# Mutating a minibinder against a thioredoxin-like protein from Winogradskyella

Target sequence: MKYHILSVLFCFIAISSFSQNVKWENNYAKAIESTRNTDKTLLLYFVDGEDSGTERKIKQEIFKADELKSLTKDFVVYKIDVNTKSRDSKYNERLISSYNYNRVFPSIKIAVVPSVYAPQLFTNFDDEGIKAFLDTLKKL

Starting binder, 93 residues: RRRRRRRRFLKEFGRHGDKKLFKKLKKQYEKLRKSKGSKDKKHARKLAKLLVEFAKLNGSTNPMDIEFIFYLLFGPPEEFDDFIYDAIEEFQQ

The site on the target includes a helical stretch from Y28 to R36, another from K90 to Y99, the strand residue L42 and a loop from A111 to V116. The binder faces it mainly with its fourth helix and the loop that follows. All structures and outcomes here come from computation, and none has been measured.

Each candidate mutates the incumbent, meaning the best binder so far, and is compared with it. The starting binder is the first incumbent.

## Candidate 1: E67D

Problem: If E67D, in helix 4, were the only difference from the incumbent, would predicted binding remain the same?

Solution: No, it would fall sharply. Binder E67 forms a salt bridge with target R94, whereas the D67 variant cannot be placed reliably. Aspartate keeps the charge but is shorter and less suited to a helix, and either difference could matter.

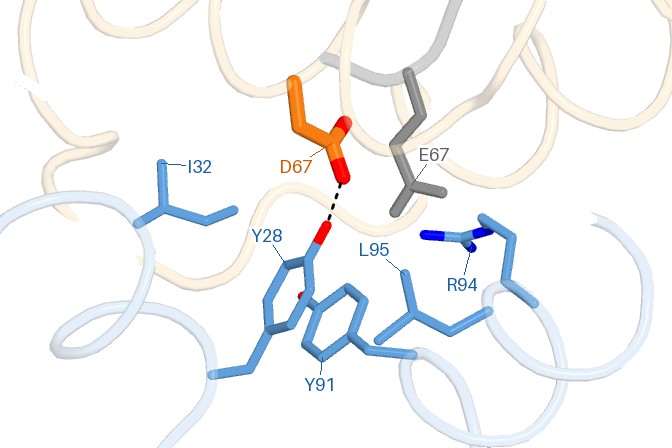
E67D near target Y28, Y91 and R94, with the old side chain gray, the new one orange and target residues blue. Throughout, dashed lines are the polar contacts of just the one model drawn; the discussion ignores those that don't recur across predictions.

## Candidate 2: G75T

Problem: I only have budget for variants predicted to improve binding. Does the loop mutation G75T qualify?

Solution: It doesn't; predicted binding drops steeply. Binder G75 only grazes target R36, and threonine leaves the pose uncertain. The loop may need glycine's small size or backbone freedom.

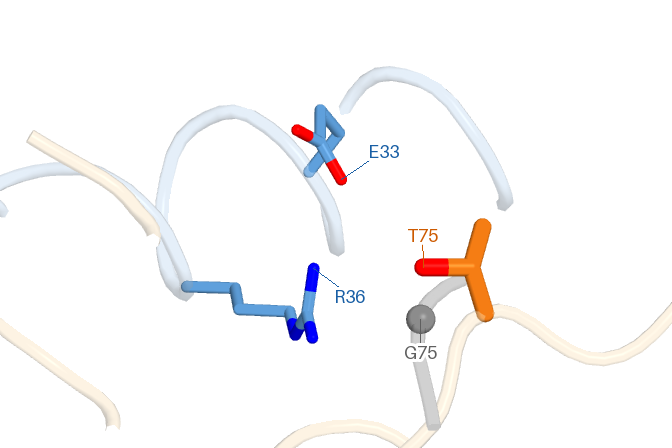
G75T, overlaid on the incumbent's pose, near target E33 and R36.

## Candidate 3: R2I

Problem: Does R2I, in helix 1, improve predicted binding, or is it a liability?

Solution: It's a predicted liability. Binder R2 brushes target N37, while I2 has no lasting contact. Elsewhere, binder F9 gains target P114 and binder P76 loses target A29. These small changes do not clearly explain the decline.

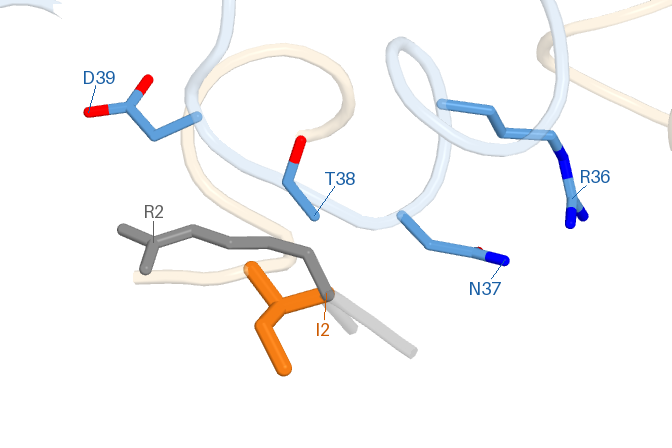
R2I near target R36, N37, T38 and D39.

## Candidate 4: M64D

Problem: Is predicted binding preserved in the helix 4 variant M64D?

Solution: No, it's greatly reduced. Binder M64 nestles among target R94, L95, S98 and Y99, and with aspartate no dependable pose emerges. A short, charged side chain probably cannot replace methionine's fit against this largely uncharged surface, even with an arginine nearby.

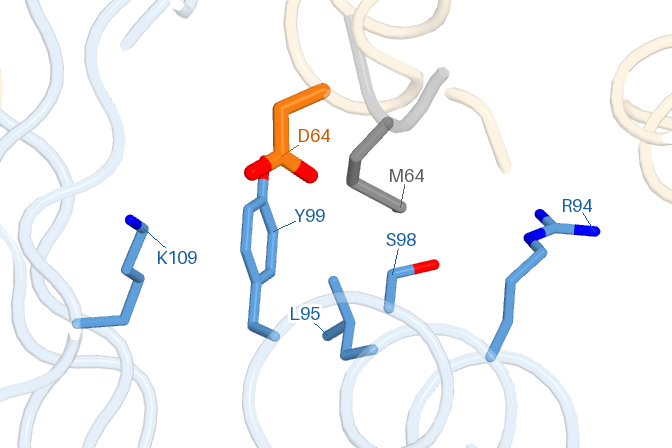
M64D, overlaid on the incumbent's pose, near target R94, L95, S98 and Y99.

## Candidate 5: Y71F

Problem: If Y71F were made in helix 4, would predicted binding suffer?

Solution: Yes, it would suffer. Binder Y71 rests against target Y28 and I32, and hydrogen-bonds to target R94 and, through its backbone, R36. The F71 variant has no reliable placement. Only the hydroxyl is removed, which suggests that a polar tip helps position this ring.

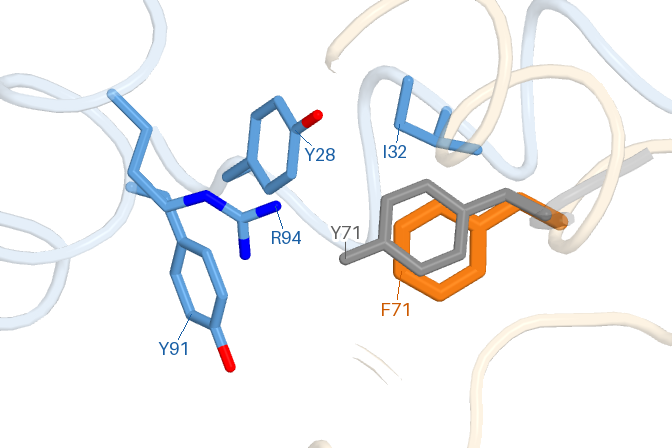
Y71F among target Y28, I32, Y91 and R94.

## Candidate 6: N62R

Problem: Does predicted binding survive the loop mutation N62R intact?

Solution: No, it weakens. Binder N62 lies at the edge of contact with target Y99 and S115, and arginine makes the pose doubtful. Asparagine often caps the start of a helix, so the cost may lie in the binder's own shape just before helix 4.

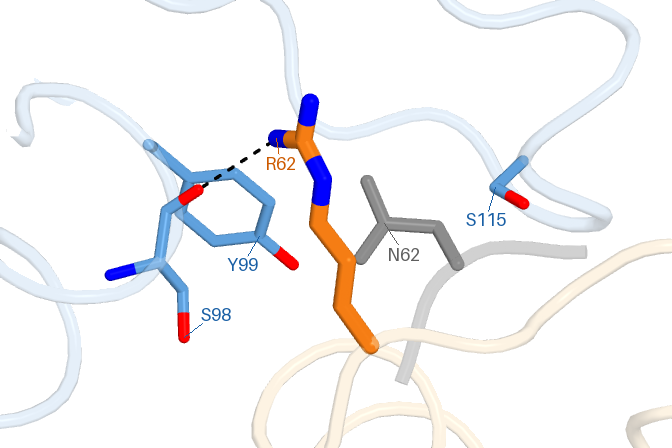
N62R near target S98, Y99 and S115.

## Candidate 7: D65Q

Problem: If D65Q, in helix 4, were the only change to the incumbent, would predicted binding stay the same?

Solution: No, it would decrease greatly. Binder D65 sits against target S115 and hydrogen-bonds to both its side chain and its backbone. With glutamine, the complex cannot be modelled with confidence. A short, negatively charged acceptor seems to suit this spot better than a longer, neutral one.

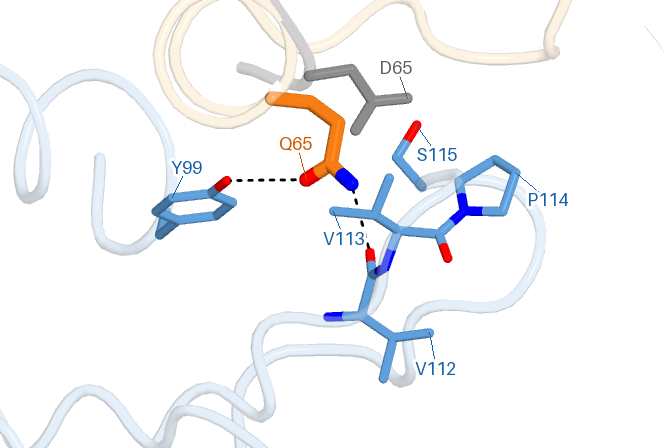
D65Q near target Y99, V113, P114 and S115.

## Candidate 8: P76R

Problem: My budget covers only predicted gains in binding. Does the loop mutation P76R qualify?

Solution: It doesn't; predicted binding goes down. Binder P76 lies against target A29, I32 and E33. Arginine could in principle pair with that glutamate, but no trustworthy pose appears. Proline's compact ring and restricted backbone probably help seat the loop.

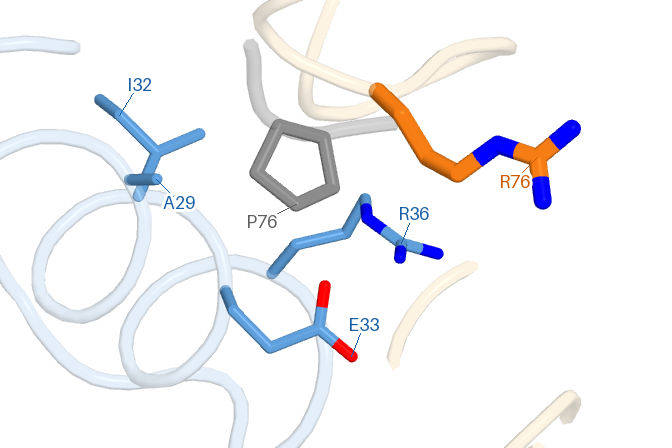
P76R near target A29, I32, E33 and R36.

## Candidate 9: N58I

Problem: Is N58I, in helix 3, expected to improve binding, or is it a liability?

Solution: Neither; it's about neutral in the prediction. Binder N58 skims target P114, and I58 skims both V113 and P114. Isoleucine matches these nonpolar neighbours but apparently makes too little contact to help. The incumbent keeps N58.

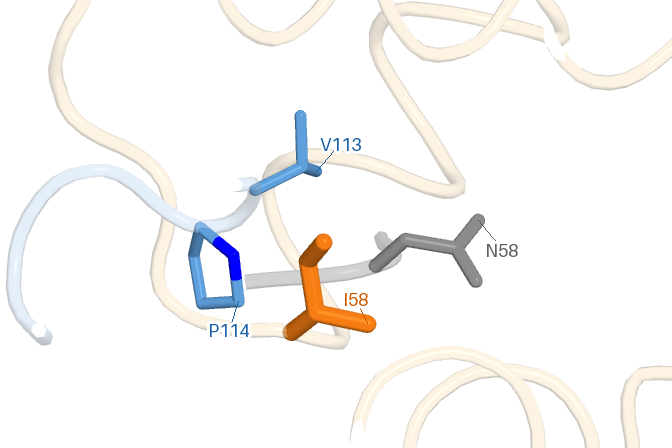
N58I near target V113 and P114.

## Candidate 10: D65H

Problem: Is predicted binding preserved in the helix 4 variant D65H?

Solution: No, it's heavily reduced. The hydrogen bonds from binder D65 to target S115 give way to an unresolved pose. Like glutamine, histidine is larger than aspartate and lacks its negative charge, so the ability to hydrogen-bond appears insufficient here.

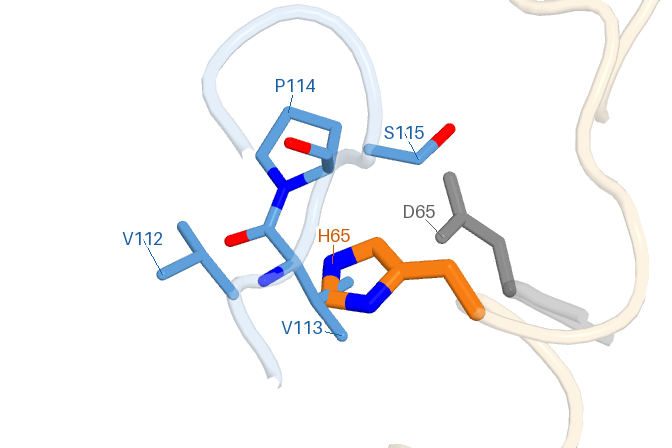
D65H, overlaid on the incumbent's pose, near target V113, P114 and S115.

## Candidate 11: E67F

Problem: If E67F were made in helix 4, would predicted binding suffer?

Solution: No, it would hold roughly steady. The salt bridge to target R94 is replaced by glancing contact with target Y28 and R94, and the binder shifts. Binder N62 gains a hydrogen bond to the target S98 backbone, while binder F68 loses target L42, L72 loses its backbone bond to target R36, and P76 loses target A29.

The salt bridge therefore looks dispensable, and its loss alone is unlikely to explain E67D. Aspartate's short reach or poor helix preference remains plausible. The incumbent keeps E67.

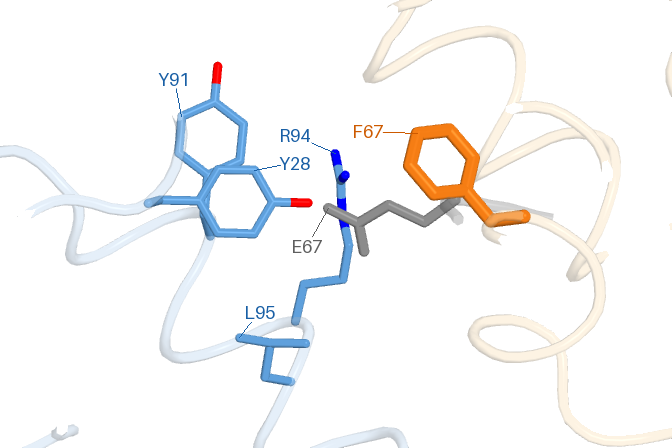
E67F among target Y28, Y91, R94 and L95.

## Candidate 12: I84R

Problem: Does predicted binding survive I84R, in helix 5, intact?

Solution: Yes, essentially intact. Binder I84 has no consistent target contact, whereas R84 leans on target R94, bringing two positive charges together. The pose moves: binder F9 gains target V113, P76 loses target A29 and E33, and Y85 loses target R94. Gains and costs may cancel, and the mutation is not kept.

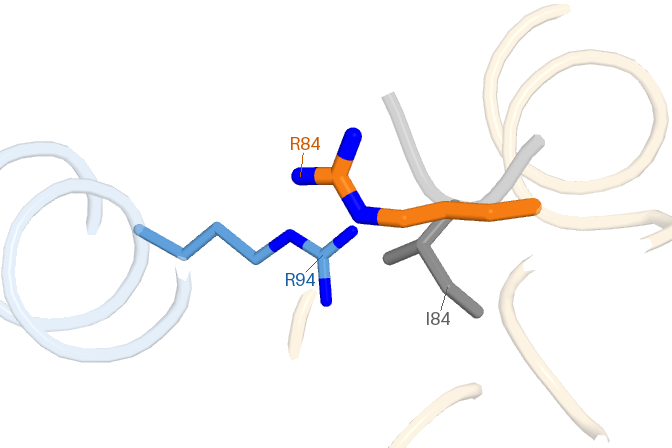
I84R beside target R94.

## Candidate 13: F80E

Problem: If the loop mutation F80E were the only difference from the incumbent, would predicted binding remain the same?

Solution: Yes, about the same. Binder F80 lies against target K90, Y91 and R94. In the shifted pose, E80 makes no persistent contact, even with the two basic residues. The ring's contacts seem expendable, but with no gain the incumbent keeps F80.

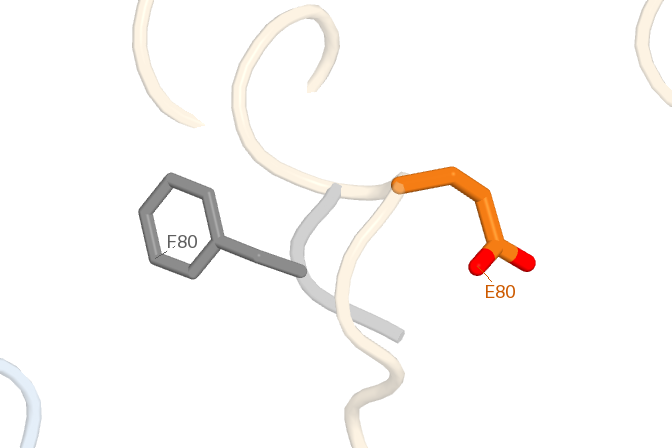
F80E, with the old binder overlaid on the new pose and no target residue close enough to draw.

## Candidate 14: M64L

Problem: I can only afford variants predicted to bind better. Does M64L, in helix 4, qualify?

Solution: It doesn't; predicted binding falls a long way. Methionine's fit among target R94, L95, S98 and Y99 is replaced by an uncertain pose, although leucine is also hydrophobic. Taken with M64D, this suggests that the position needs a long, flexible, unbranched side chain.

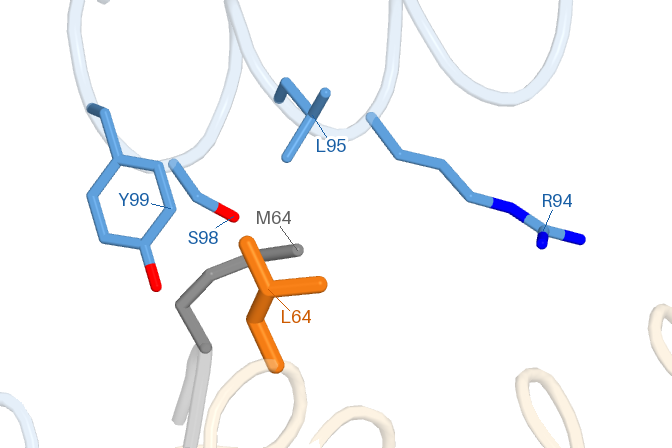
M64L among target R94, L95, S98 and Y99.

## Candidate 15: S60I

Problem: Does the loop mutation S60I improve predicted binding, or is it a liability?

Solution: It improves predicted binding greatly. Binder S60 has no regular target contact, while I60 lightly meets target P114 and S115. The binder repositions, and its Y85 gains a hydrogen bond to target S98. Binder D65 loses its hydrogen bonds to target S115, and F68 loses target V113.

A nonpolar side chain beside the target's proline may favor the new seating, though such light contact hardly explains so large a gain. The bonds from binder D65 to target S115 are evidently not required in this pose. S60I is carried forward in the new incumbent.

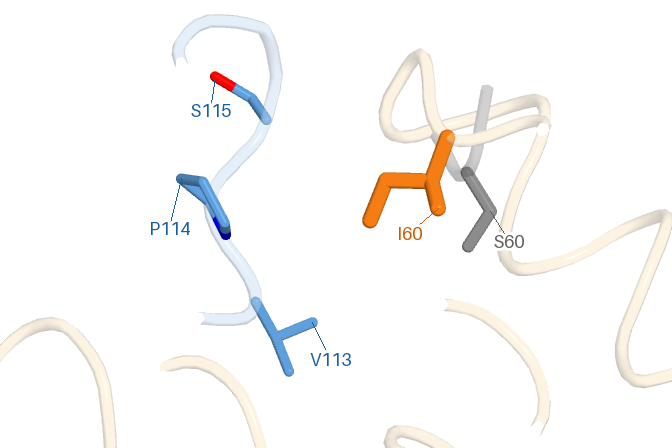
S60I near target V113, P114 and S115.

## Candidate 16: Y85W

Problem: Is predicted binding preserved when Y85W, in helix 5, is added to the incumbent?

Solution: Preserved and improved. Binder Y85 rests on target R94 and hydrogen-bonds to target S98, while W85 keeps only the R94 contact. As the pose adjusts, binder P77 loses target A29, and D81 loses its packing and hydrogen bond with target Y91.

Tryptophan's broader ring may cover the arginine well enough to outweigh these losses. The incumbent now carries S60I/Y85W.

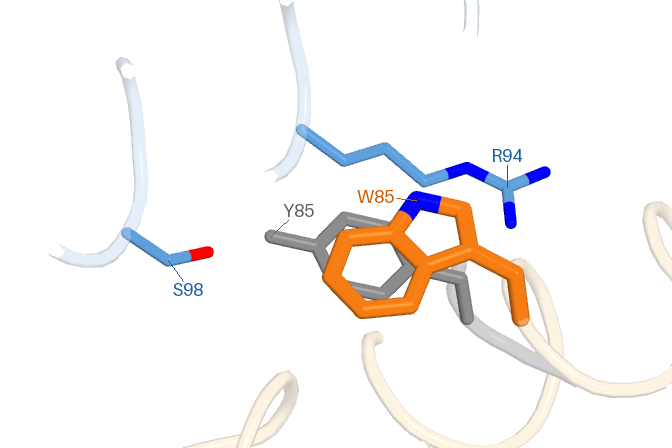
Y85W near target R94 and S98.

## Candidate 17: P76V

Problem: If the loop mutation P76V were added, would predicted binding suffer?

Solution: Yes, it would suffer. Binder V76 keeps proline's contacts with target A29 and I32 and adds Y91, but the pose changes. Binder M64 gains target R94 and D65 gains target P114, whereas F68 loses target L95 and P77 loses target Y28 and Y91. As with P76R, removing proline may loosen the loop, here at its neighbour's expense. The incumbent keeps P76.

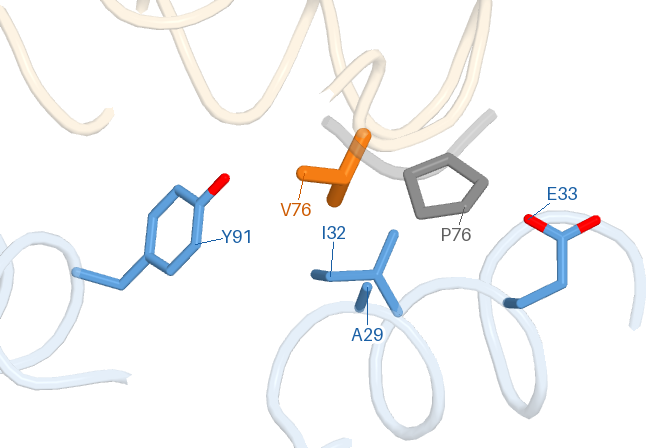
P76V near target A29, I32, E33 and Y91.

## Candidate 18: R2I

Problem: Does predicted binding survive R2I intact, now that the incumbent carries S60I/Y85W?

Solution: No, it weakens. Binder R2 just reaches target R36, while I2 settles against target D39, a poor chemical partner. The binder shifts, with P76 gaining target E33, P77 gaining target A29, and L72 losing its packing against target R36 and V113. Isoleucine is disfavored in both backgrounds with different contacts, so the cause may be indirect.

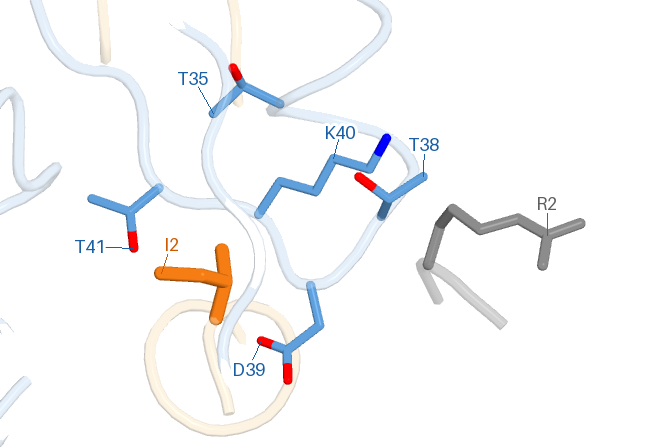
R2I, with the old binder overlaid on the new pose, near target T35, T38, D39 and K40.

## The S60I/Y85W design

The best design overall carries S60I/Y85W. It has a confidently modelled interface and is predicted to bind far better than the start.

Final sequence: RRRRRRRRFLKEFGRHGDKKLFKKLKKQYEKLRKSKGSKDKKHARKLAKLLVEFAKLNGITNPMDIEFIFYLLFGPPEEFDDFIWDAIEEFQQ

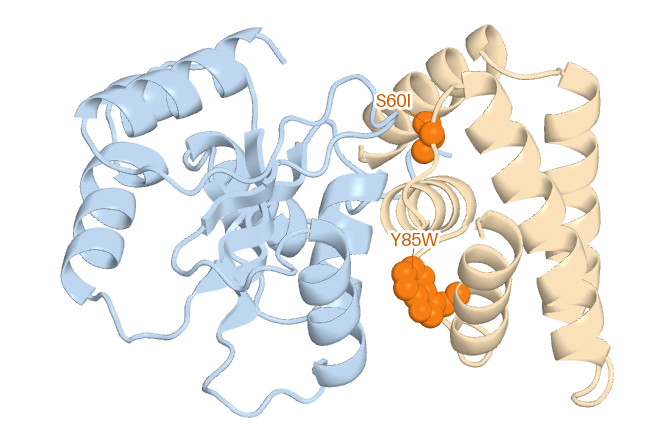
The whole final complex, with the target pale blue, the binder pale orange and the side chains that differ from the start as orange spheres.

## What this target wants from a binder

The predictions favor a mostly hydrophobic face on helix 4. Binder M64 meets target L95, S98 and Y99, and methionine outperforms both leucine and aspartate. Binder Y71 covers target Y28 and I32 and does better with its hydroxyl. Binder F68, I69 and L72 converge on target V113, although their roles are untested by mutation.

Around this core, the predictions favor nonpolar I60 against target P114, the broad ring of W85 against target R94, and a G75–P76–P77 loop whose prolines meet target Y28, A29, I32 and Y91. Position 65 prefers a short acid, which in the final model hydrogen-bonds to target Y99.

Charges pair up nearby: binder E67, D81 and D82 with target R94, binder D82 with target K90, and binder R5 with target D39. Binder positions 58, 67, 80 and 84 each tolerate a very different side chain in the starting background, without gain.

The predictions argue against enlarging binder N62, D65 or G75, replacing M64 or P76, and placing isoleucine at position 2. They also warn against assuming that a conservative swap is safe, since E67D, M64L and Y71F all lower predicted binding.